The target is a (3S)-malyl-CoA thioesterase from Cocleimonas, possibly just one domain of it. The site is a strand flanked by helices and loops, which a 63-residue minibinder meets with its third strand, neighboring loops and helix.

Target sequence: MGEETKHLEDYRQMERSDFNYFFEMPTRWGDLDAFGHVNNTLYARYYESARLGYFESLMDMRFDPELSSGVIHADMKIAYIKQLHYPSDIDVGCRISRMGNSSLDLDAAIFLKGSDTLISTSRAILVWFDYKANVNKPIPEENRKMIIDFERITPA

Starting binder: GIRVLRETIDGFEFQAVIDDDDDDPDDLDLTVEFRNLNPGADDEDMLAAMDRFLRAVDAFRAQ

Predicted structure:
Amino acid sequence: MGEETKHLEDYRQMERSDFNYFFEMPTRWGDLDAFGHVNNTLYARYYESARLGYFESLMDMRFDPELSSGVIHADMKIAYIKQLHYPSDIDVGCRISRMGNSSLDLDAAIFLKGSDTLISTSRAILVWFDYKANVNKPIPEENRKMIIDFERITPA
Amino acid sequence: GIRVLRETIDGFEFQAVIDDDDDDPDDLDLTVEFRNLNPGADDEDMLAAMDRFLRAVDAFRAQ
Repeated sequence: MGEETKHLEDYRQMERSDFNYFFEMPTRWGDLDAFGHVNNTLYARYYESARLGYFESLMDMRFDPELSSGVIHADMKIAYIKQLHYPSDIDVGCRISRMGNSSLDLDAAIFLKGSDTLISTSRAILVWFDYKANVNKPIPEENRKMIIDFERITPA
Repeated sequence: GIRVLRETIDGFEFQAVIDDDDDDPDDLDLTVEFRNLNPGADDEDMLAAMDRFLRAVDAFRAQ
């Protein structure tokens, strides 16, 4: 009998308990727009920081311009659910929710630290990519195994 | 009501869906998505295009 998976069509329906990895960070006064809220453009940067930390922690993958392969974004969605104020601390959860042959769905969500207050959700479709050949490539089996072993909820 | 903005910037096809609901000033009903038509683009390229698109979204919402 296979393990349960979770990959909802409505990606706005994420919960803190879905995630086994969190990247903690403060909002900064300089992130505010003229209206006193964290600028919407910053959410994507928060997700970038969390994504890089997640891959480094999970698979010891670091950005290295000398590498011939890595992941690229094919698609990304961000739902802006609540305004983000200063001062505040946030937790950004990340998990791989689905794996294809070459593709990964990366689910992420921004919460207020220490609470279930949901600020934003995101689903990105990442593709394993050979930069020299300029083509997709299959997810290496060792990376696939690392993801499966780490995630609390088995990727679909 | 629901409003939609679509633009292609630097090989990224963006869409924003805005549902203007003023019941709670802390609630946002904004969804932004893109499809990458340029597989050679990196994260900096994506974030720069996203920033430009979100500025256009802000202007669109102010109308």

All structures and binding outcomes here are computed, not measured. Each step makes substitutions in the current lead, the best binder so far.

## Step 1

Problem: With Asp26→Glu, Val32→Ile and Asp43→Thr, would the binder hold the target more firmly?

Solution: No, far less firmly, by prediction. Positions 26 and 32 keep their contacts, but helix position 43 loses its salt bridge to target Arg51 and hydrogen bond to target His73, making it the likeliest cause.

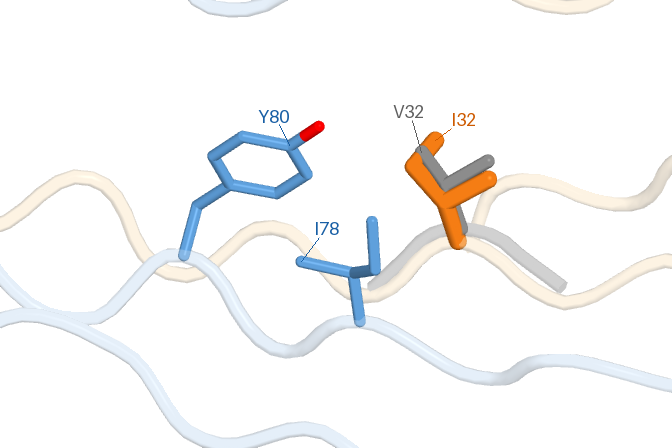
Val32→Ile, with the old side chain gray, the new one orange, and target Ile78 and Tyr80 blue. Dashes in these pictures mark polar contacts in a single prediction; the description keeps to bonds found in a majority of the models.

## Step 2

Problem: What would you expect from Leu28→Phe, Asp29→Ala and Asn36→Thr?

Solution: Expect much weaker binding. The loop's phenylalanine still lies against the target, but the binder strand loses two polar links that may matter: Asp29's salt bridge to target Arg12 and Asn36's hydrogen bond to the target His73 backbone.

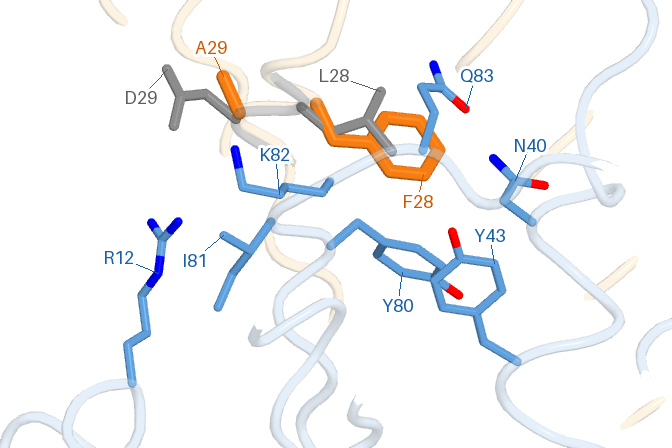
Leu28→Phe and Asp29→Ala near target Arg12 and Tyr80.

## Step 3

Problem: Your budget covers only improvements. Does Phe34→Tyr with Met46→Gln and Leu54→Trp qualify?

Solution: It doesn't; predicted binding falls sharply. Tyr34 trades packing against target His73 for a hydrogen bond, while Gln46 only grazes that ring. Trp54 reaches target Tyr80, apparently without compensating.

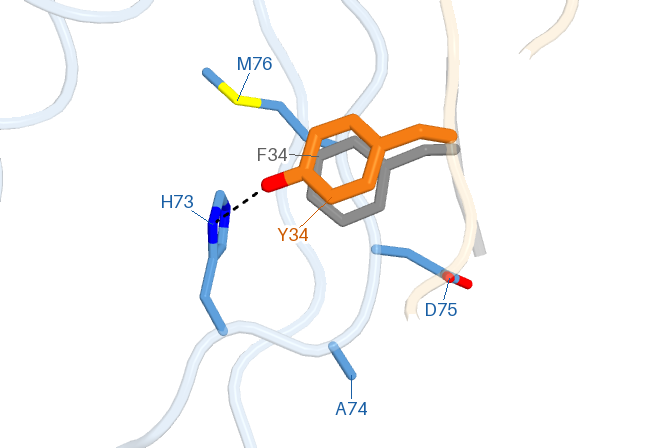
Phe34→Tyr near target His73 and Met76.

## Step 4

Problem: Would Val32→Arg and Glu33→Gln tighten the hold?

Solution: No, the predicted hold is far weaker. No reliable pose emerges, so contacts cannot explain it. Possibly a long, charged arginine fits poorly where valine meets target Tyr80.

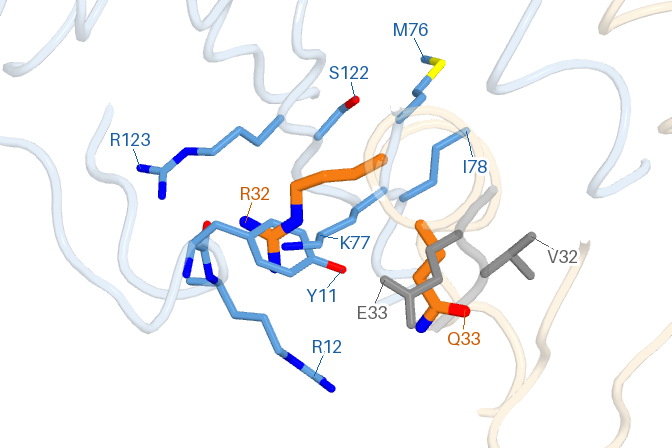
Val32→Arg and Glu33→Gln laid onto the earlier pose, near target Lys77 and Ile78.

## Step 5

Problem: What should follow from Val32→Leu and Glu33→Trp?

Solution: Weaker binding is predicted. Although Trp33 gains a hydrogen bond to target Asp75, Leu32 shifts its packing from target Tyr80 to Ile78. Leucine also favors strands less than valine, which may contribute.

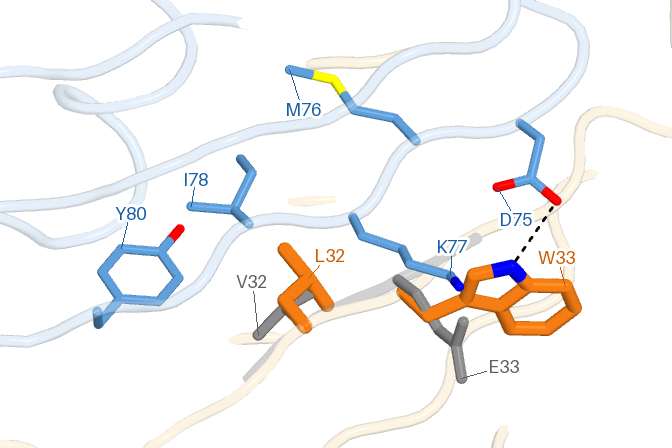
Val32→Leu and Glu33→Trp near target Asp75, Ile78 and Tyr80.

## Step 6

Problem: Does Thr31→Glu with Phe34→Leu earn a place in the budget?

Solution: It does; predicted binding rises greatly, and both carry forward. Strand position 31 moves its hydrogen bond from target Arg12 to Tyr11. Leu34 leaves target His73 but stays against target Met76, where binder Met46 joins it. The smaller leucine may allow closer packing, though neither substitution is tested alone.

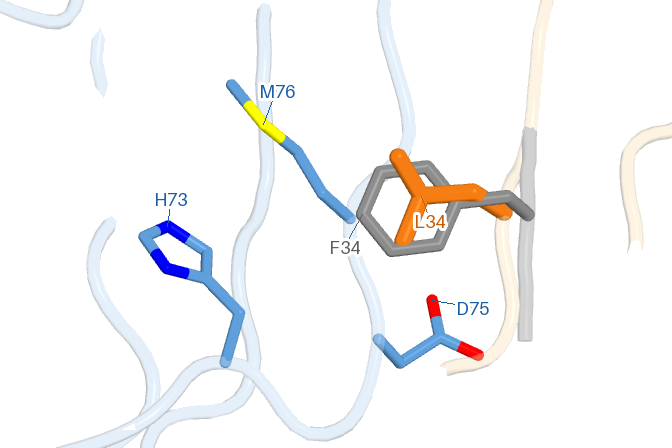
Phe34→Leu near target His73 and Met76.

## Step 7

Problem: Would Arg35→Lys give a firmer grip?

Solution: No, the modelled grip is about the same, so arginine stays. Both positive side chains merely brush target Ala74 and Asp75.

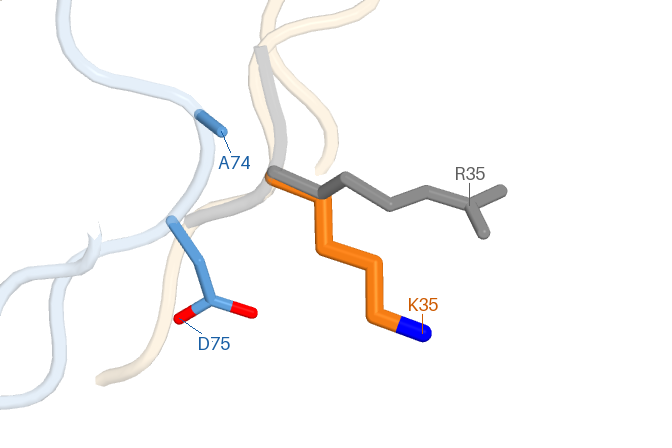
Arg35→Lys near target Ala74 and Asp75.

## Step 8

Problem: What do you expect of Asp27→Met and Asp43→Gln?

Solution: Expect weaker binding. Salt bridges to target Lys82 and Arg51 give way to packing and a hydrogen bond, respectively. Neutral side chains plausibly suit these positive partners less well.

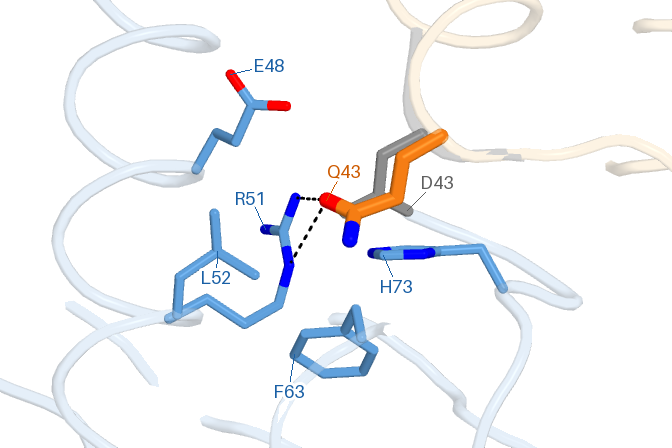
Asp43→Gln near target Glu48, Arg51 and His73.

## Step 9

Problem: If only gains count, does Leu54→Val qualify?

Solution: It qualifies; predicted binding goes up, and Val54 joins the current lead. Valine touches target Asn40 as well as Thr41. Farther along the binder helix, Arg55 now meets target Thr41 and Asp58 hydrogen-bonds to target Asn40, suggesting that a shorter side chain lets the helix settle closer.

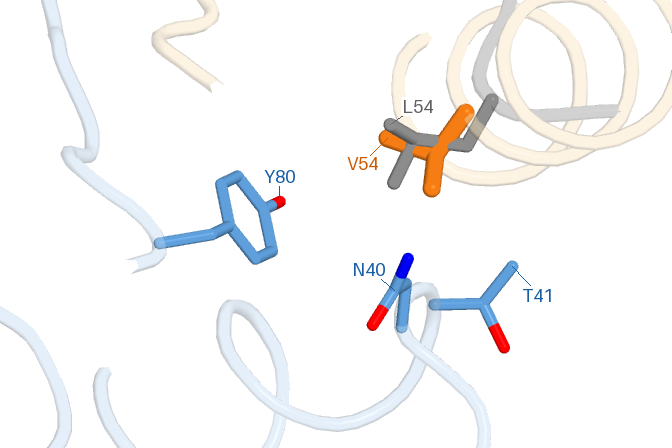
Leu54→Val near target Asn40 and Thr41.

## Step 10

Problem: Would the binder hold on better with Asp26→Ser, Leu30→Ile and Asn36→His?

Solution: No, less well in the prediction. Ile30 preserves its position's contacts, but Ser26 loses the hydrogen bond to target His85, and His36 loses those to target His73 and Ala74. Both ends of the paired segment probably loosen.

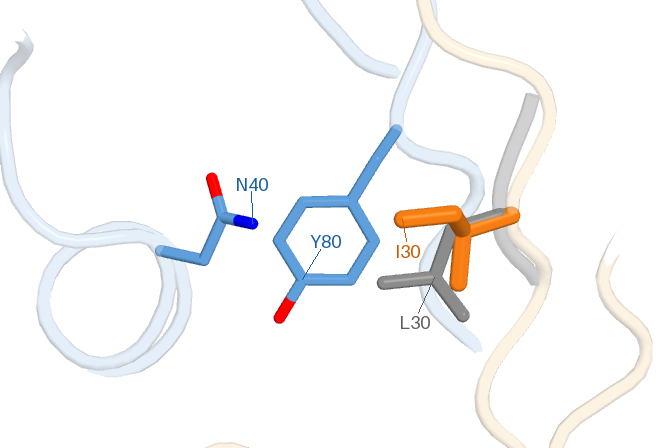
Leu30→Ile near target Asn40 and Tyr80.

## Step 11

Problem: What happens with Leu34→Glu, Arg35→Gln and Asp51→Asn?

Solution: Expect far weaker binding. Positions 35 and 51 keep their contacts, so suspicion falls on Glu34, which gives up nonpolar packing against target Met76 and brings negative charge beside target Asp75.

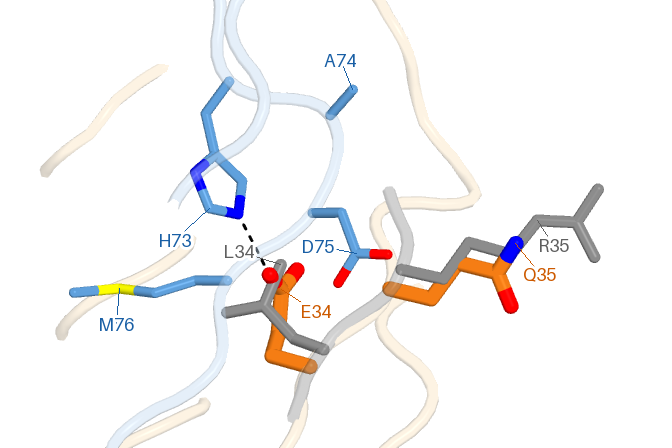
Leu34→Glu and Arg35→Gln near target Asp75 and Met76.

## Step 12

Problem: Is Asp27→Asn worth the expense?

Solution: It isn't; predicted binding is flat, and aspartate stays. The loop's salt bridge to target Lys82 becomes a hydrogen bond, which seems to serve about equally well.

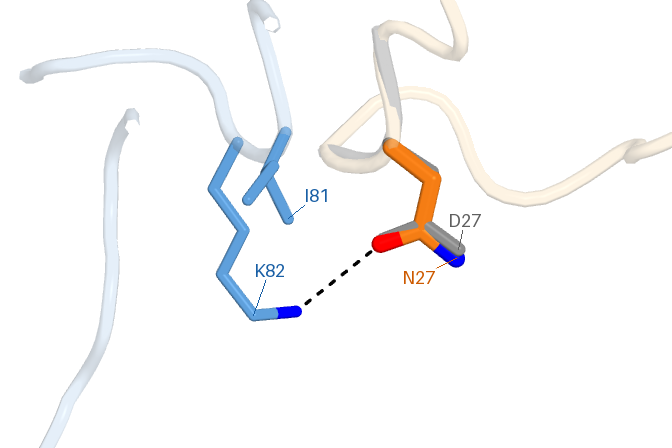
Asp27→Asn near target Ile81 and Lys82.

## Step 13

Problem: Would Asp26→Glu, Asp29→Asn and Glu33→His make the hold firmer?

Solution: Yes, a firmer hold is predicted, and all three carry forward. Positions 26 and 29 keep their hydrogen bonds. His33 still rests on target Lys77 but removes a negative charge beside target Asp75, a plausible though unisolated source of the gain.

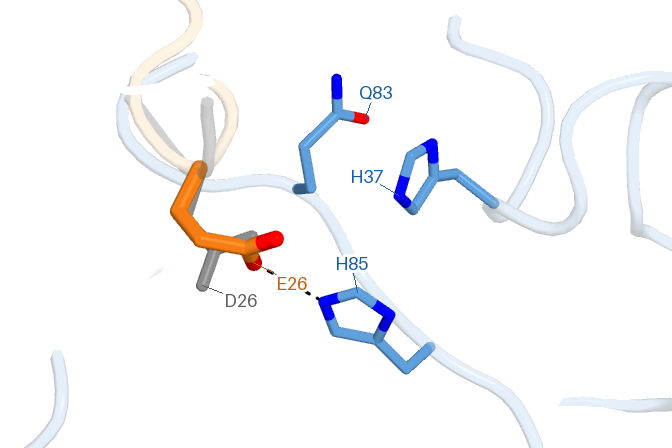
Asp26→Glu near target Gln83 and His85.

## Step 14

Problem: What would you forecast for Leu28→Phe, Asn36→Thr and Pro39→Glu?

Solution: Expect much weaker binding. Thr36 keeps the hydrogen bonds here, which points toward the loops. Phe28 exchanges packing against target Tyr43 for Asn40 and Ile81, while Glu39 loses proline's contact with target Phe129.

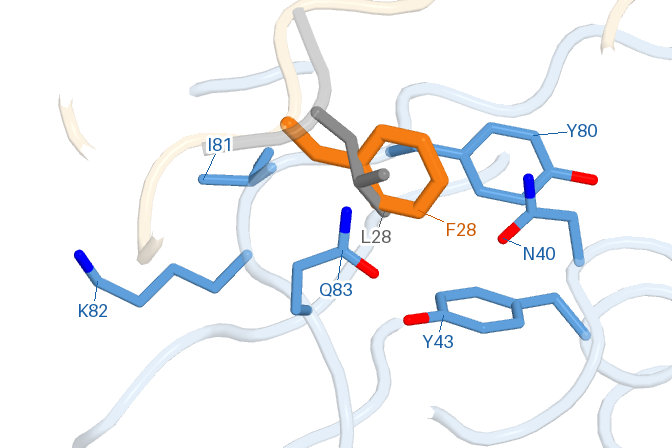
Leu28→Phe near target Asn40, Tyr43 and Tyr80.

## Step 15

Problem: Does Glu44→Asp qualify as an improvement?

Solution: It doesn't; computed binding is level, so glutamate stays. This helix position has no lasting target contact beforehand, and aspartate's approach to negative target Glu48 carries no evident cost.

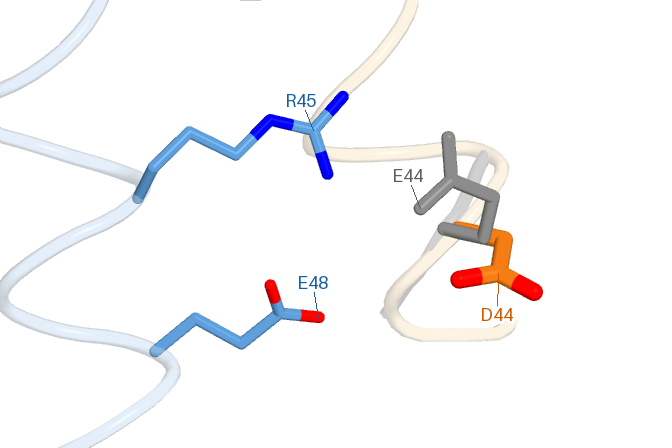
Glu44→Asp near target Arg45 and Glu48.

## Step 16

Problem: Would Asn29→Tyr strengthen the grip?

Solution: No, the predicted grip weakens. Tyrosine adds contacts with target Asn40, Ile81 and Lys82, but its bulk seems to displace the binder loop. Glu26 loses its hydrogen bonds to target Gln83 and His85 and takes over binder Asp27's salt bridge.

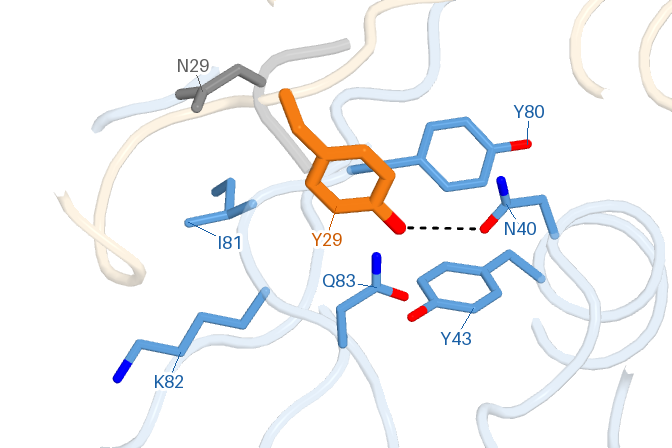
Asn29→Tyr near target Asn40, Tyr80 and Lys82.

## Step 17

Problem: What would Glu26→Leu do?

Solution: Expect weaker binding. The backbone bond to target Gln83 survives, but leucine's side chain cannot hydrogen-bond to target His85, which likely explains the loss.

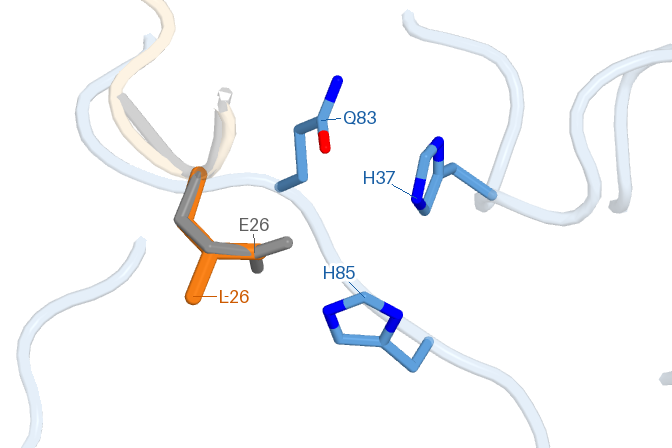
Glu26→Leu near target Gln83 and His85.

## Step 18

Problem: Do Val32→Ile and Val54→Thr merit the budget?

Solution: They don't; predicted binding holds steady, and both valines stay. The replacements branch close to the backbone, as valine does, and preserve contacts with target Tyr80, Asn40 and Thr41.

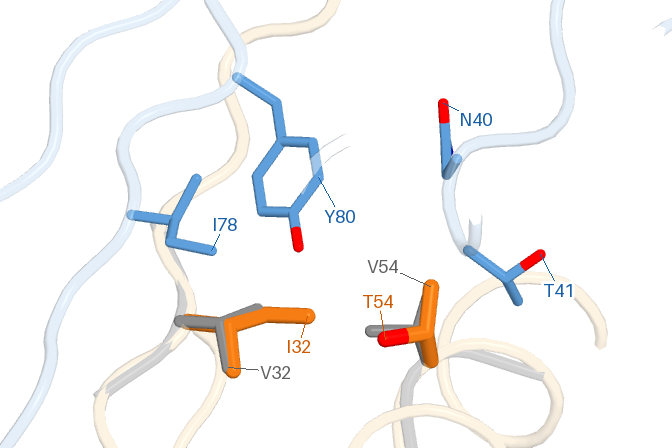
Val32→Ile and Val54→Thr near target Asn40, Thr41 and Tyr80.

## Step 19

Problem: With Asp27→Val and Pro39→Val, would the binder hold more firmly?

Solution: No, less firmly, as modelled. Val39 still meets target Phe129, but Val27 cannot form the salt bridge to target Lys82, and binder Asn29 loses its backbone bond to target Tyr80. Losing proline's rigidity may also matter.

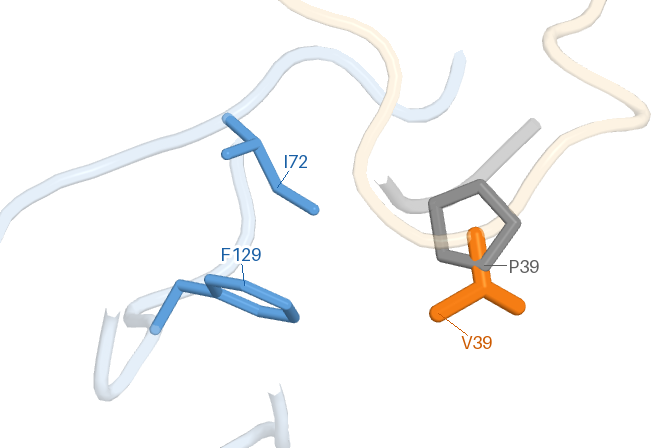
Pro39→Val near target Ile72 and Phe129.

## What the predictions favor

The best design comes from step 13 and is predicted to bind far better than the start, with a confidently modelled interface. It carries Asp26→Glu, Asp29→Asn, Thr31→Glu, Glu33→His, Phe34→Leu and Leu54→Val.

Final binder: GIRVLRETIDGFEFQAVIDDDDDDPEDLNLEVHLRNLNPGADDEDMLAAMDRFVRAVDAFRAQ

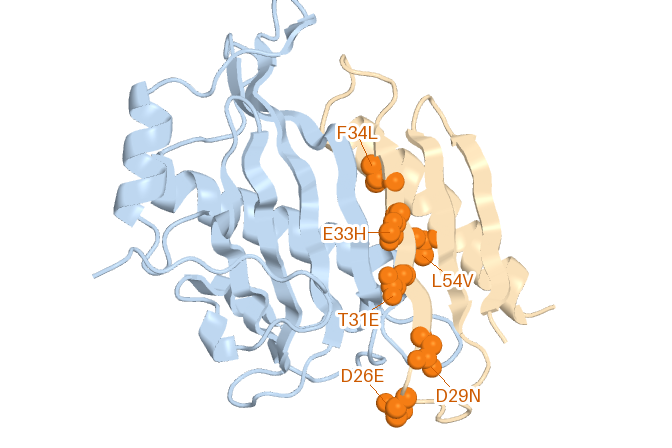
The final complex, with the target pale blue, the binder pale orange and substituted side chains as orange spheres.

The predictions favor a binder strand paired backbone to backbone along target Ala74 to Tyr80. Medium-sized nonpolar side chains suit it: Leu30 and valine or isoleucine at 32 against target Tyr80, and Leu34, supported by Met46, against target Met76. In the binder loops, Leu28 meets target Tyr43 and Tyr80, and Pro39 meets target Phe129. The helix does best with a small, branched residue at 54, facing target Asn40 and Thr41.

Around this packing, the favored designs keep polar partners: an acid at 26 for target His85, aspartate or asparagine at 27 for target Lys82, Glu31 for target Tyr11 and Arg12, Asn36 for the target His73 backbone, and Asp43 for target Arg51.

The predictions discourage leucine at binder position 26 and tyrosine at 29. Less certainly, because those substitutions come in groups, they also discourage nonpolar residues at 27, aromatic rings at 28 or 34, arginine at 32, and negative charge at 33 or 34 beside target Asp75.